# A nanobody against the helix and strand of a BON domain

One arginine stands out at this site on a BON domain-containing protein from Streptomyces. It sits on a strand beside a helix, offering a nanobody both a positive charge and hydrogen bonds. Every structure and outcome here is computed by comparing predicted interfaces, and none is measured.

Target: MNADESEYRIARFRDRLAREDVAELGVRVEARGETVLLTGTLPTADRRDEILRLADTELAGIPIRADLLIACADPPERSEDLS

Starting nanobody: QVQLQESGGGLVQPGGSLRLSCAASGDVVLILRMGWYRQAPGHQRELVAVKGSSGAEEYTESVKGRFTISRDNARKMVYLQMNSLKPEDTAVYYCNARLFYRRGGGLELYDYWGQGTQVTVSS

Backbone model:
């Protein structure tokens, strides 16, 4: 796999994360040599798993490392925050 | 660190049935795909059936309608129900899984293979 192909897939994956149907802006995607590194914090394990499934699809053929934390939400200060 | 263990193979008459089981053990976090391949002597390993985490299934044409794949995600198990077995189904059946496992505080994606279980269909 050449560097241009990897950069294209990474850029496309970043764009997909920002789309309304996914709307995940808390995950950073970086090329690290031959591996793609995902980092960030997600609200639930289900959400993490959704992102990992998307990454496998969009980054097929590229090794993936994911350093993703699951947030332990404090009692909500706003109605939108749940754990 | 991750191991796949098959069971359920054996000798059966044509028309008979077998159920294969495979368990993934170790620090497994998410199994993206889990399924079965088979290899007869003198042949290449071929896909039999695979099931993704979202429920999508794929079967090789020669087993459609006879074999059924299922998964128990909580127990990290995959099963292959094989009905109406034919002599041409004779092979070693291998469990395969593509999964994220925990390593050093993070997750890494690997493909794993089991050791295989023999299925023999003979009259």
């Amino acid at each position: 796999m050449n560097a241009d192909e990897s950069e294209y897939r990474i850029a496309r994956f970043r764009d997909r994360l920002a789309r309304e149907d996914v709307a995940e802006l808390g995950v950073r995607v970086e090329a690290r040599g031959e591996t793609v590194l995902l980092t960030g914090t997600l609200p639930t394990a289900d959400r993490r798993d959704e992102i990992l499934r998307l990454a496998d699809t969009e980054l097929a053929g590229i090794p993936i490392r994911a350093d993703l934390l699951i947030a332990c939400a404090d009692p909500p200060e706003r109605s939108e925050d749940l754990s | 660190q991750v191991q796949l263990q098959e069971s359920g193979g054996g000798l059966v008459q044509p028309g008979g049935s077998l159920r294969l089981s495979c368990a993934a053990s170790g620090d497994v976090v998410l199994i993206l795909r889990m399924g079965w391949y088979r290899q007869a002597p003198g042949h290449q390993r071929e896909l039999v059936a695979v099931k993704g985490s979202s429920g999508a299934e794929e079967y090789t044409e020669s087993v459609k309608g006879r074999f059924t794949i299922s998964r128990d995600n909580a127990r990290k198990m995959v099963y292959l129900q094989m009905n109406s077995l034919k002599p041409e189904d004779t092979a070693v059946y291998y469990c395969n899984a593509r999964l994220f496992y925990r390593r050093g505080g993070g997750l890494e994606l690997y493909d794993y293979w089991g050791q295989g279980t023999q299925v023999t269909v003979s009259s």

Numbering runs sequentially along each chain, without an antibody scheme. The arginine is the target's Arg65, on the strand from Ile64 to Asp67. The target's helix presents Arg48, Asp49, Leu52, Arg53 and Asp56.

The nanobody meets the helix with Leu30 and Leu32 of its CDR1 loop, while its CDR3 loop spans helix and strand. Substitutions are always in the nanobody, and each variant is compared with the baseline, the best design so far.

## The helix and its neighboring strand

What happens with isoleucine in place of both Val29 and Leu32, and glycine in place of Glu108? Predicted affinity falls sharply, and no reliable pose emerges. In the baseline, Val29 grazes the target's Arg48, Leu32 rests on its Arg53 and Asp56, and Glu108 forms a salt bridge with its Arg65. Glycine cannot supply that charge pairing, though the loss cannot be assigned to one substitution.

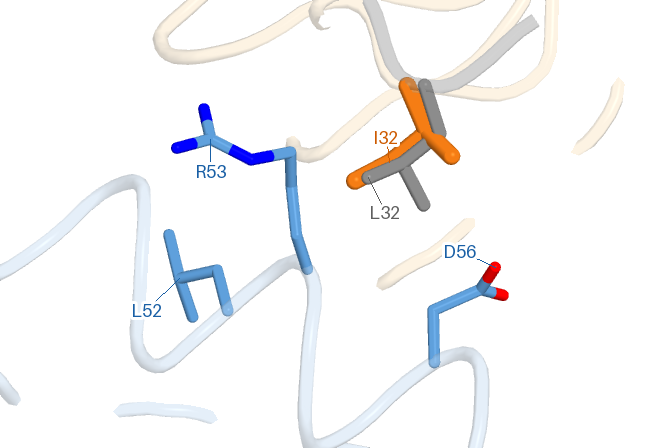
Isoleucine in place of Leu32 near the target's Leu52, Arg53 and Asp56, with the old side chain gray, the new one orange and target residues blue. Here and below, any dashes link polar atoms that lie close in one sampled model; only those that persist from model to model count as bonds in the text.

How does the design fare with aspartate in place of Leu30 and leucine in place of both Phe100 and Arg103? It scores far below the baseline and cannot be placed with confidence. Leu30 normally lies against the target's Asp49, Leu52 and Arg53, Phe100 covers its Leu52 and Ile64, and Arg103 makes a backbone hydrogen bond to its Arg65. An acid beside the target's Asp49 and a smaller side chain over the hydrophobic patch could both be costly.

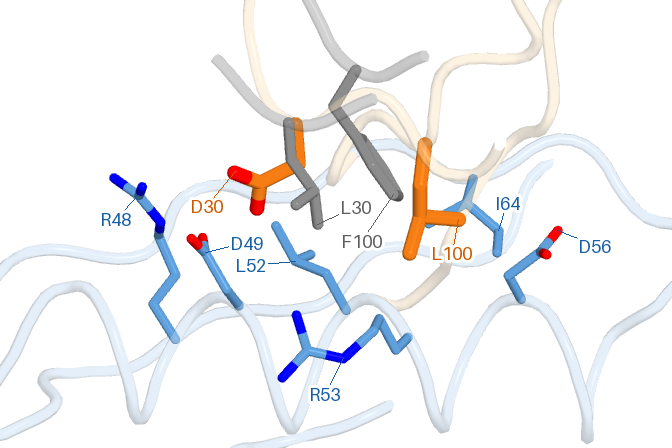
Aspartate in place of Leu30 and leucine in place of Phe100, overlaid on the baseline pose near the target's Asp49, Leu52 and Ile64.

What about isoleucine in place of Val29, leucine in place of Phe100 and lysine in place of Glu108? This is a much poorer predicted binder, with no dependable pose. Lysine puts a positive charge where glutamate paired with the target's Arg65, and leucine removes the ring from its Leu52 and Ile64. Either may matter, as may the change at position 29.

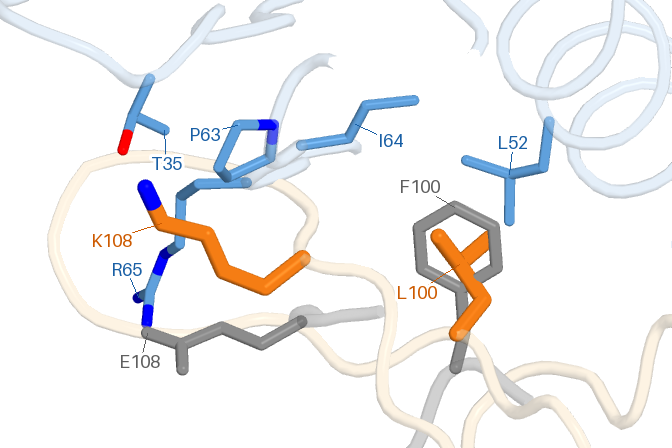
Leucine in place of Phe100 and lysine in place of Glu108, superimposed on the baseline pose beside the target's Leu52, Ile64 and Arg65.

What does tryptophan in place of Leu30 do alone? Predicted affinity decreases steeply, and the pose becomes uncertain. Leucine fits against the target's Asp49, Leu52 and Arg53, and a rigid double ring is probably too bulky for that spot.

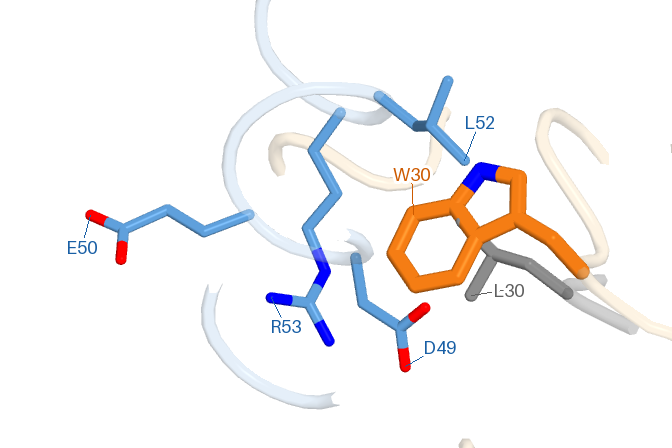
Tryptophan in place of Leu30, beside the target's Asp49, Leu52 and Arg53.

## In and around the helix contact

How does valine in place of Leu99 compare? It scores below the baseline. Neither side chain touches the target consistently, so the contacts leave this unexplained. The position lies between the nanobody's Arg98 and Phe100 and might help to orient them.

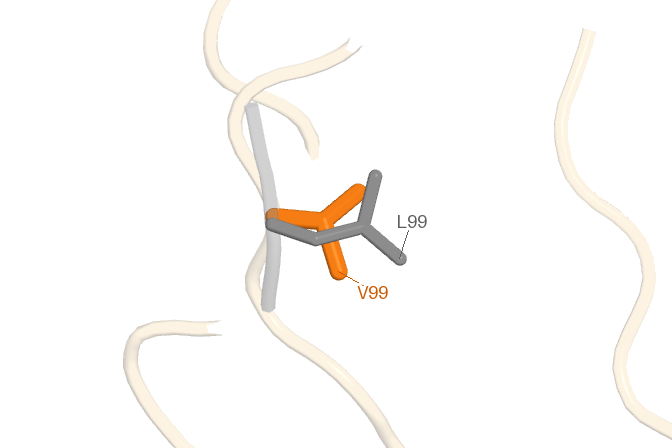
Valine in place of Leu99, with no target residue near enough to draw.

What is the effect of isoleucine in place of Val29 by itself? Predicted affinity falls. Valine just brushes the target's Arg48, and isoleucine brushes its Asp49 too. The extra carbon brings no firm packing at this charged edge, but such faint contacts do not account for the decline.

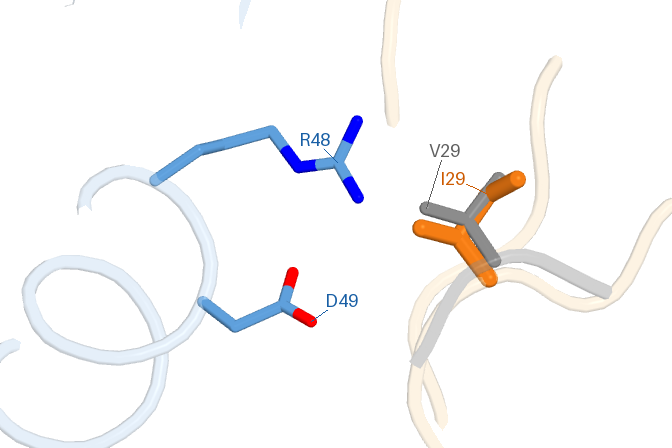
Isoleucine in place of Val29, near the target's Arg48 and Asp49.

And valine in place of Leu30? The variant is a poorer predicted binder. Valine still meets the target's Asp49 but no longer reaches its Leu52 or Arg53. Together with the tryptophan result, this suggests a space suited to leucine's length and shape.

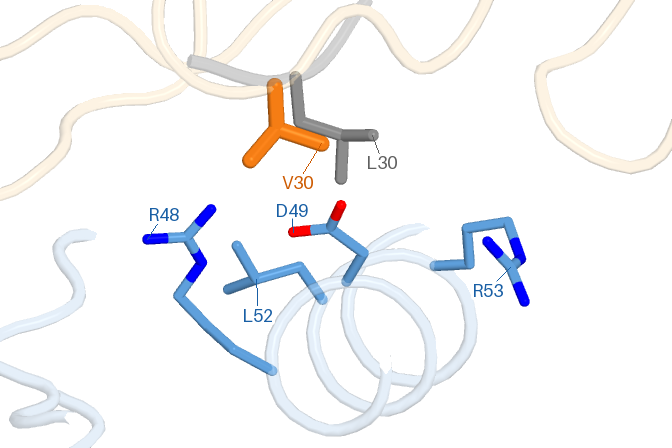
Valine in place of Leu30, facing the target's Asp49, Leu52 and Arg53.

What follows from tyrosine in place of both Leu32 and Phe100, with arginine in place of Gly105? Predicted affinity decreases greatly, and no trustworthy pose is found. The tyrosines add bulk against the target's Arg53 and Asp56 and a hydroxyl near its Leu52 and Ile64. Arginine brings a like charge to where Gly105 skims the target's Arg65. Any of these could contribute.

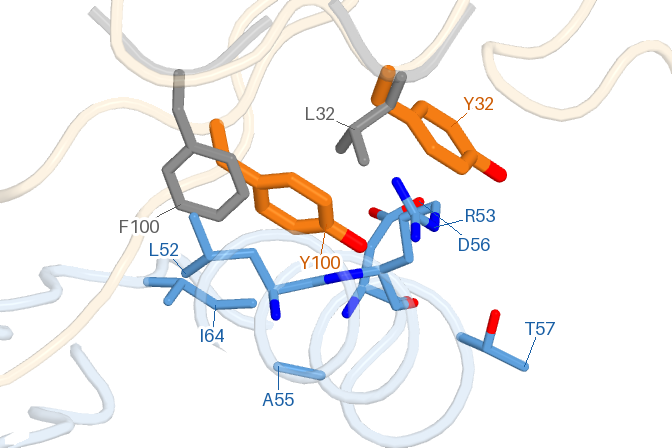
Tyrosine in place of Leu32 and Phe100, laid over the baseline pose near the target's Leu52, Arg53, Asp56 and Ile64.

## The CDR3 turn along the strand

What comes of serine in place of Leu30, alanine in place of Gly104 and tryptophan in place of Gly106? The variant scores far below the baseline, and its pose shifts. Serine trades leucine's helix packing for a hydrogen bond to the target's Asp49. Where Gly106 only grazed the target's Arg65, Ala66 and Asp67, tryptophan presses on them and on Leu37 and Thr39.

The nanobody's Leu32, Arg98 and Leu107 also gain packing. However, backbone hydrogen bonds vanish from positions 103 and 104 to the target's Arg65, and from Leu109 to its Ile64. The added contact apparently cannot make up for the disturbed fit.

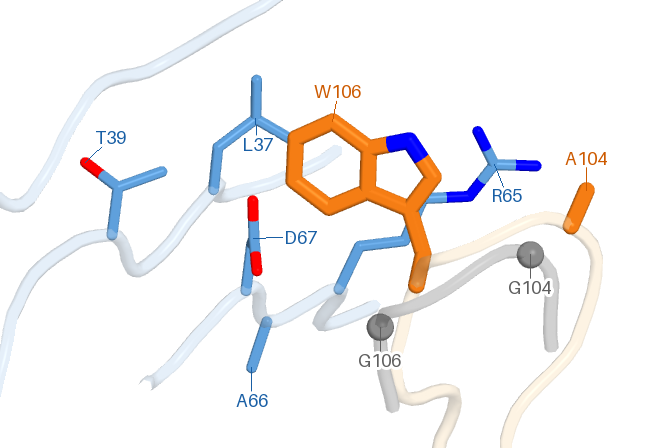
Tryptophan in place of Gly106 and alanine in place of Gly104, with the target's Leu37, Thr39, Arg65, Ala66 and Asp67.

How does proline in place of Gly106 fare? Predicted affinity falls a long way. Proline packs against the target's Asp67, while the nanobody's Arg103 and Gly104 lose their backbone hydrogen bonds to the target's Arg65. Its ring restricts the backbone and may force an awkward turn.

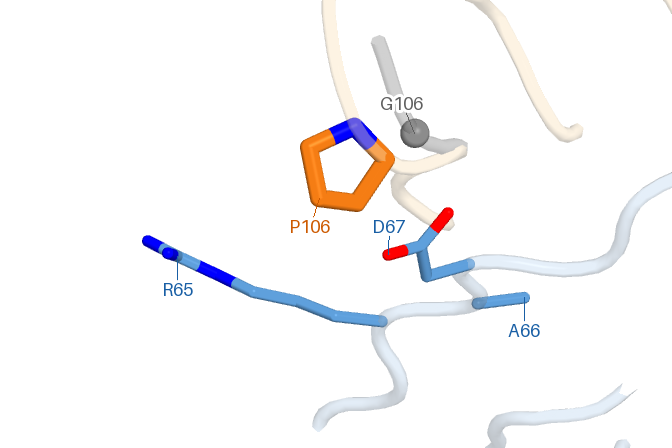
Proline in place of Gly106, beside the target's Arg65, Ala66 and Asp67.

What about leucine in place of Gly106? Predicted affinity rises, and this variant becomes the baseline. Like proline, leucine rests on the target's Asp67 and costs the same hydrogen bonds, so their loss alone cannot explain proline's result. Here the nanobody's Arg98 also gains packing on the target's Asp56, and its Leu107 on the target's Ala66. Leucine plausibly adds contact while leaving the loop free to settle.

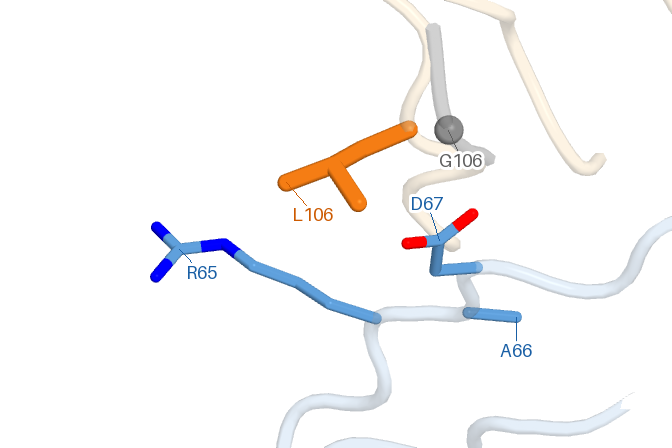
Leucine in place of Gly106, next to the target's Arg65, Ala66 and Asp67.

## CDR1 and the flanks of CDR3

With Leu106 carried forward, what happens with isoleucine in place of both Leu30 and Arg33, and histidine in place of Phe100? The result is a far poorer predicted binder whose pose is unresolved. In this baseline, Leu30 lies on the target's Asp49 and Leu52, and Arg33 forms a salt bridge with its Asp56. The variant reshapes the first contact, removes that charge and offers a more polar ring to the target's Leu52 and Ile64. These effects cannot be separated.

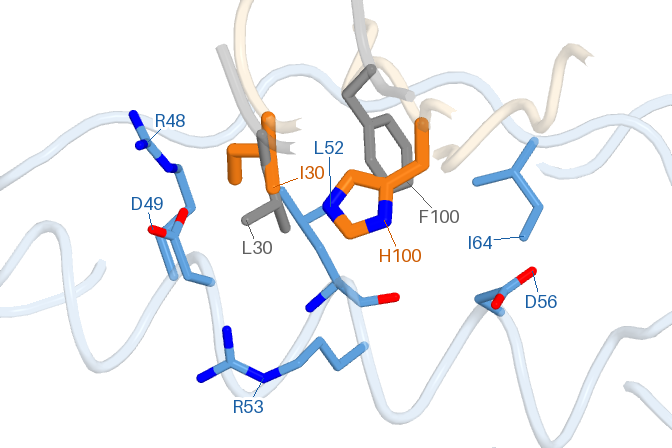
Isoleucine in place of Leu30 and histidine in place of Phe100, overlaid on the baseline pose near the target's Asp49, Leu52 and Ile64.

What does aspartate in place of Arg103 do? Predicted affinity decreases. Neither residue holds a steady contact with the target now, so the cause is unclear, though reversing the charge might alter the loop's shape.

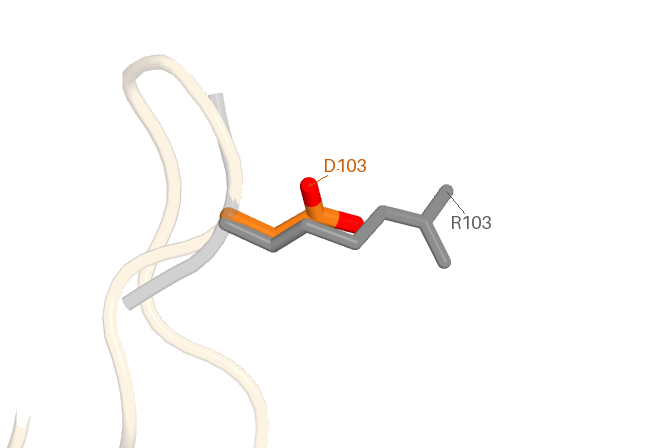
Aspartate in place of Arg103, with no target residue within drawing range.

How does alanine in place of Leu109 compare? It scores about level with the baseline and is not kept. Leucine packs against the target's Asp56 and Ile64 and makes a backbone hydrogen bond with the latter, whereas alanine only grazes Ile64. The nanobody's Arg98 also loses packing on the target's Asp56. These contacts seem to add little overall.

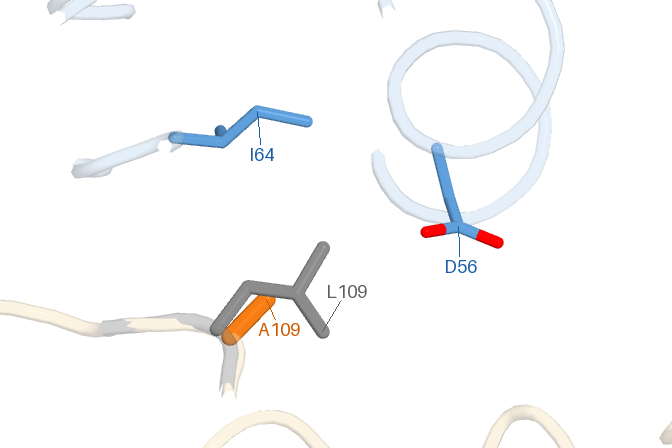
Alanine in place of Leu109, near the target's Asp56 and Ile64.

What if alanine in place of Leu109 comes with serine in place of Ala56, in CDR2, and glycine in place of Tyr110? This variant scores above the baseline and replaces it, carrying all three substitutions forward. Ala109 gives up leucine's packing but here retains the backbone hydrogen bond with the target's Ile64. The nanobody's positions 56 and 110 make no lasting target contact before or after. Since Ala109 alone was neutral, the gain presumably involves one or both of them, perhaps through loop shape.

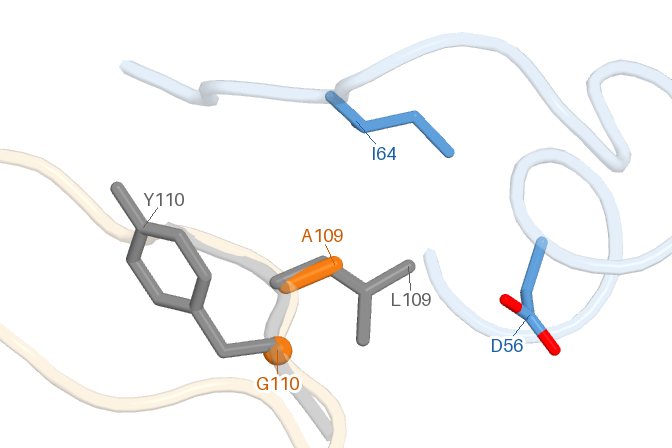
Alanine in place of Leu109 and glycine in place of Tyr110, with the target's Asp56 and Ile64.

## CDR2 and the charged contacts

What is the effect of arginine in place of the nanobody's new Ser56? Predicted affinity is essentially unchanged, and serine stays. Neither side chain engages the target steadily, which may be why the added size and charge make so little difference.

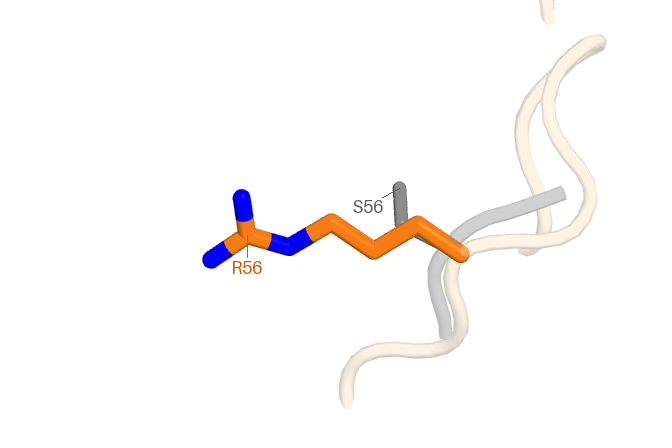
Arginine in place of Ser56, with the baseline nanobody laid onto the variant's pose and no target residue close enough to draw.

How do asparagine in place of Arg98, methionine in place of Leu107 and tryptophan in place of Glu108 fare together? They make a poorer predicted binder. Asparagine loses the salt bridge with the target's Asp56, and tryptophan lies on its Arg65 without glutamate's charge pairing. Methionine keeps the packing and backbone bond with the target's Ala66, but exchanges contact with its Leu52 for Arg48 and Leu68. The nanobody's Ala109 gains packing on the target's Ile64. The lost salt bridges probably outweigh these additions, though neither is tested alone.

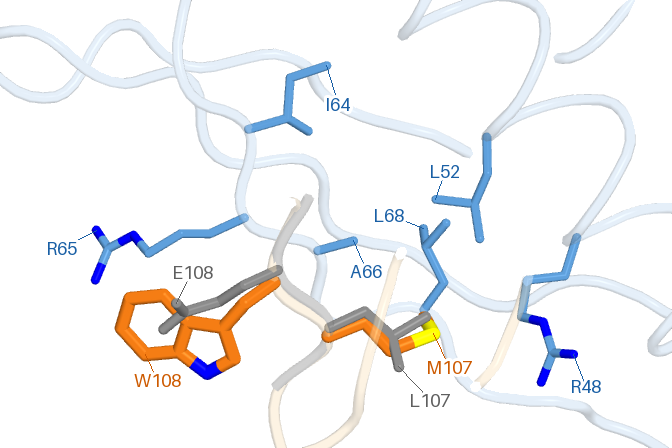
Methionine in place of Leu107 and tryptophan in place of Glu108, among the target's Arg48, Leu52, Arg65, Ala66 and Leu68.

What happens with proline in place of Ser53, glutamate in place of Arg98 and serine in place of Leu106? Predicted affinity falls heavily, leaving no credible pose. In the baseline, the nanobody's Ser53 touches the target's Arg53, Arg98 pairs with its Asp56, and Leu106 rests on its Asp67. Repulsion between glutamate and that Asp56 is a plausible cause, as are a stiffer CDR2 and reduced strand packing.

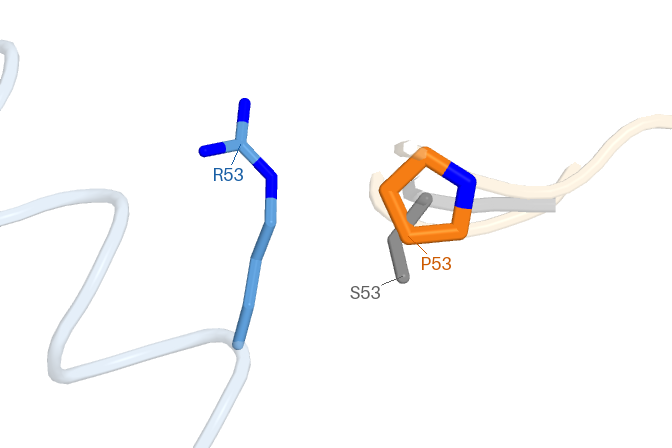
Proline in place of Ser53, superimposed on the baseline pose beside the target's Arg53.

## What this target wants from a binder

The best design overall has serine in place of Ala56, leucine in place of Gly106, alanine in place of Leu109 and glycine in place of Tyr110. It is a far better predicted binder than the starting nanobody, with a confidently modelled interface.

Its sequence: QVQLQESGGGLVQPGGSLRLSCAASGDVVLILRMGWYRQAPGHQRELVAVKGSSGSEEYTESVKGRFTISRDNARKMVYLQMNSLKPEDTAVYYCNARLFYRRGGLLEAGDYWGQGTQVTVSS

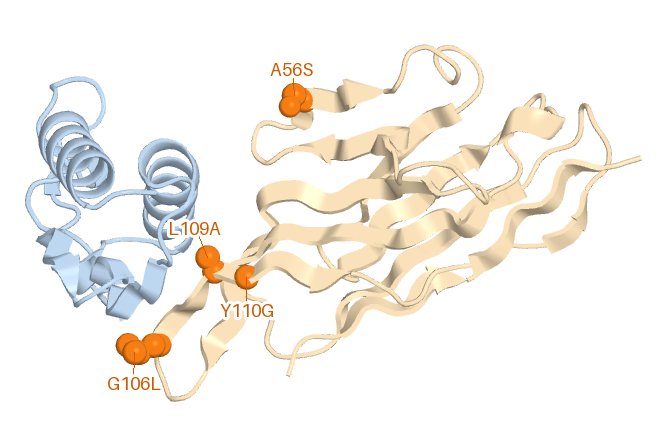
The whole final complex, with the target pale blue, the nanobody pale orange and side chains that differ from the start as orange spheres.

On the helix, the predictions favor leucine at nanobody position 30, against the target's Asp49, Leu52 and Arg53. They also favor keeping Leu32 against its Arg53 and Asp56, and Phe100 over its Leu52 and Ile64. Charge is best matched by Arg98 opposite the target's Asp56 and Glu108 opposite its Arg65. Apart from Leu30, these residues were changed only in combinations, so their individual roles are less certain.

Along the strand, the predictions favor leucine at position 106 against the target's Asp67, with backbone hydrogen bonds from position 107 to its Ala66 and from 109 to its Ile64. Alanine suffices at 109.

They disfavor tryptophan or valine at nanobody position 30, proline at 106, and combinations that remove the salt bridges. Val29, Leu99 and Arg103 are also best retained, since replacing each lowers predicted affinity despite little direct contact with the target.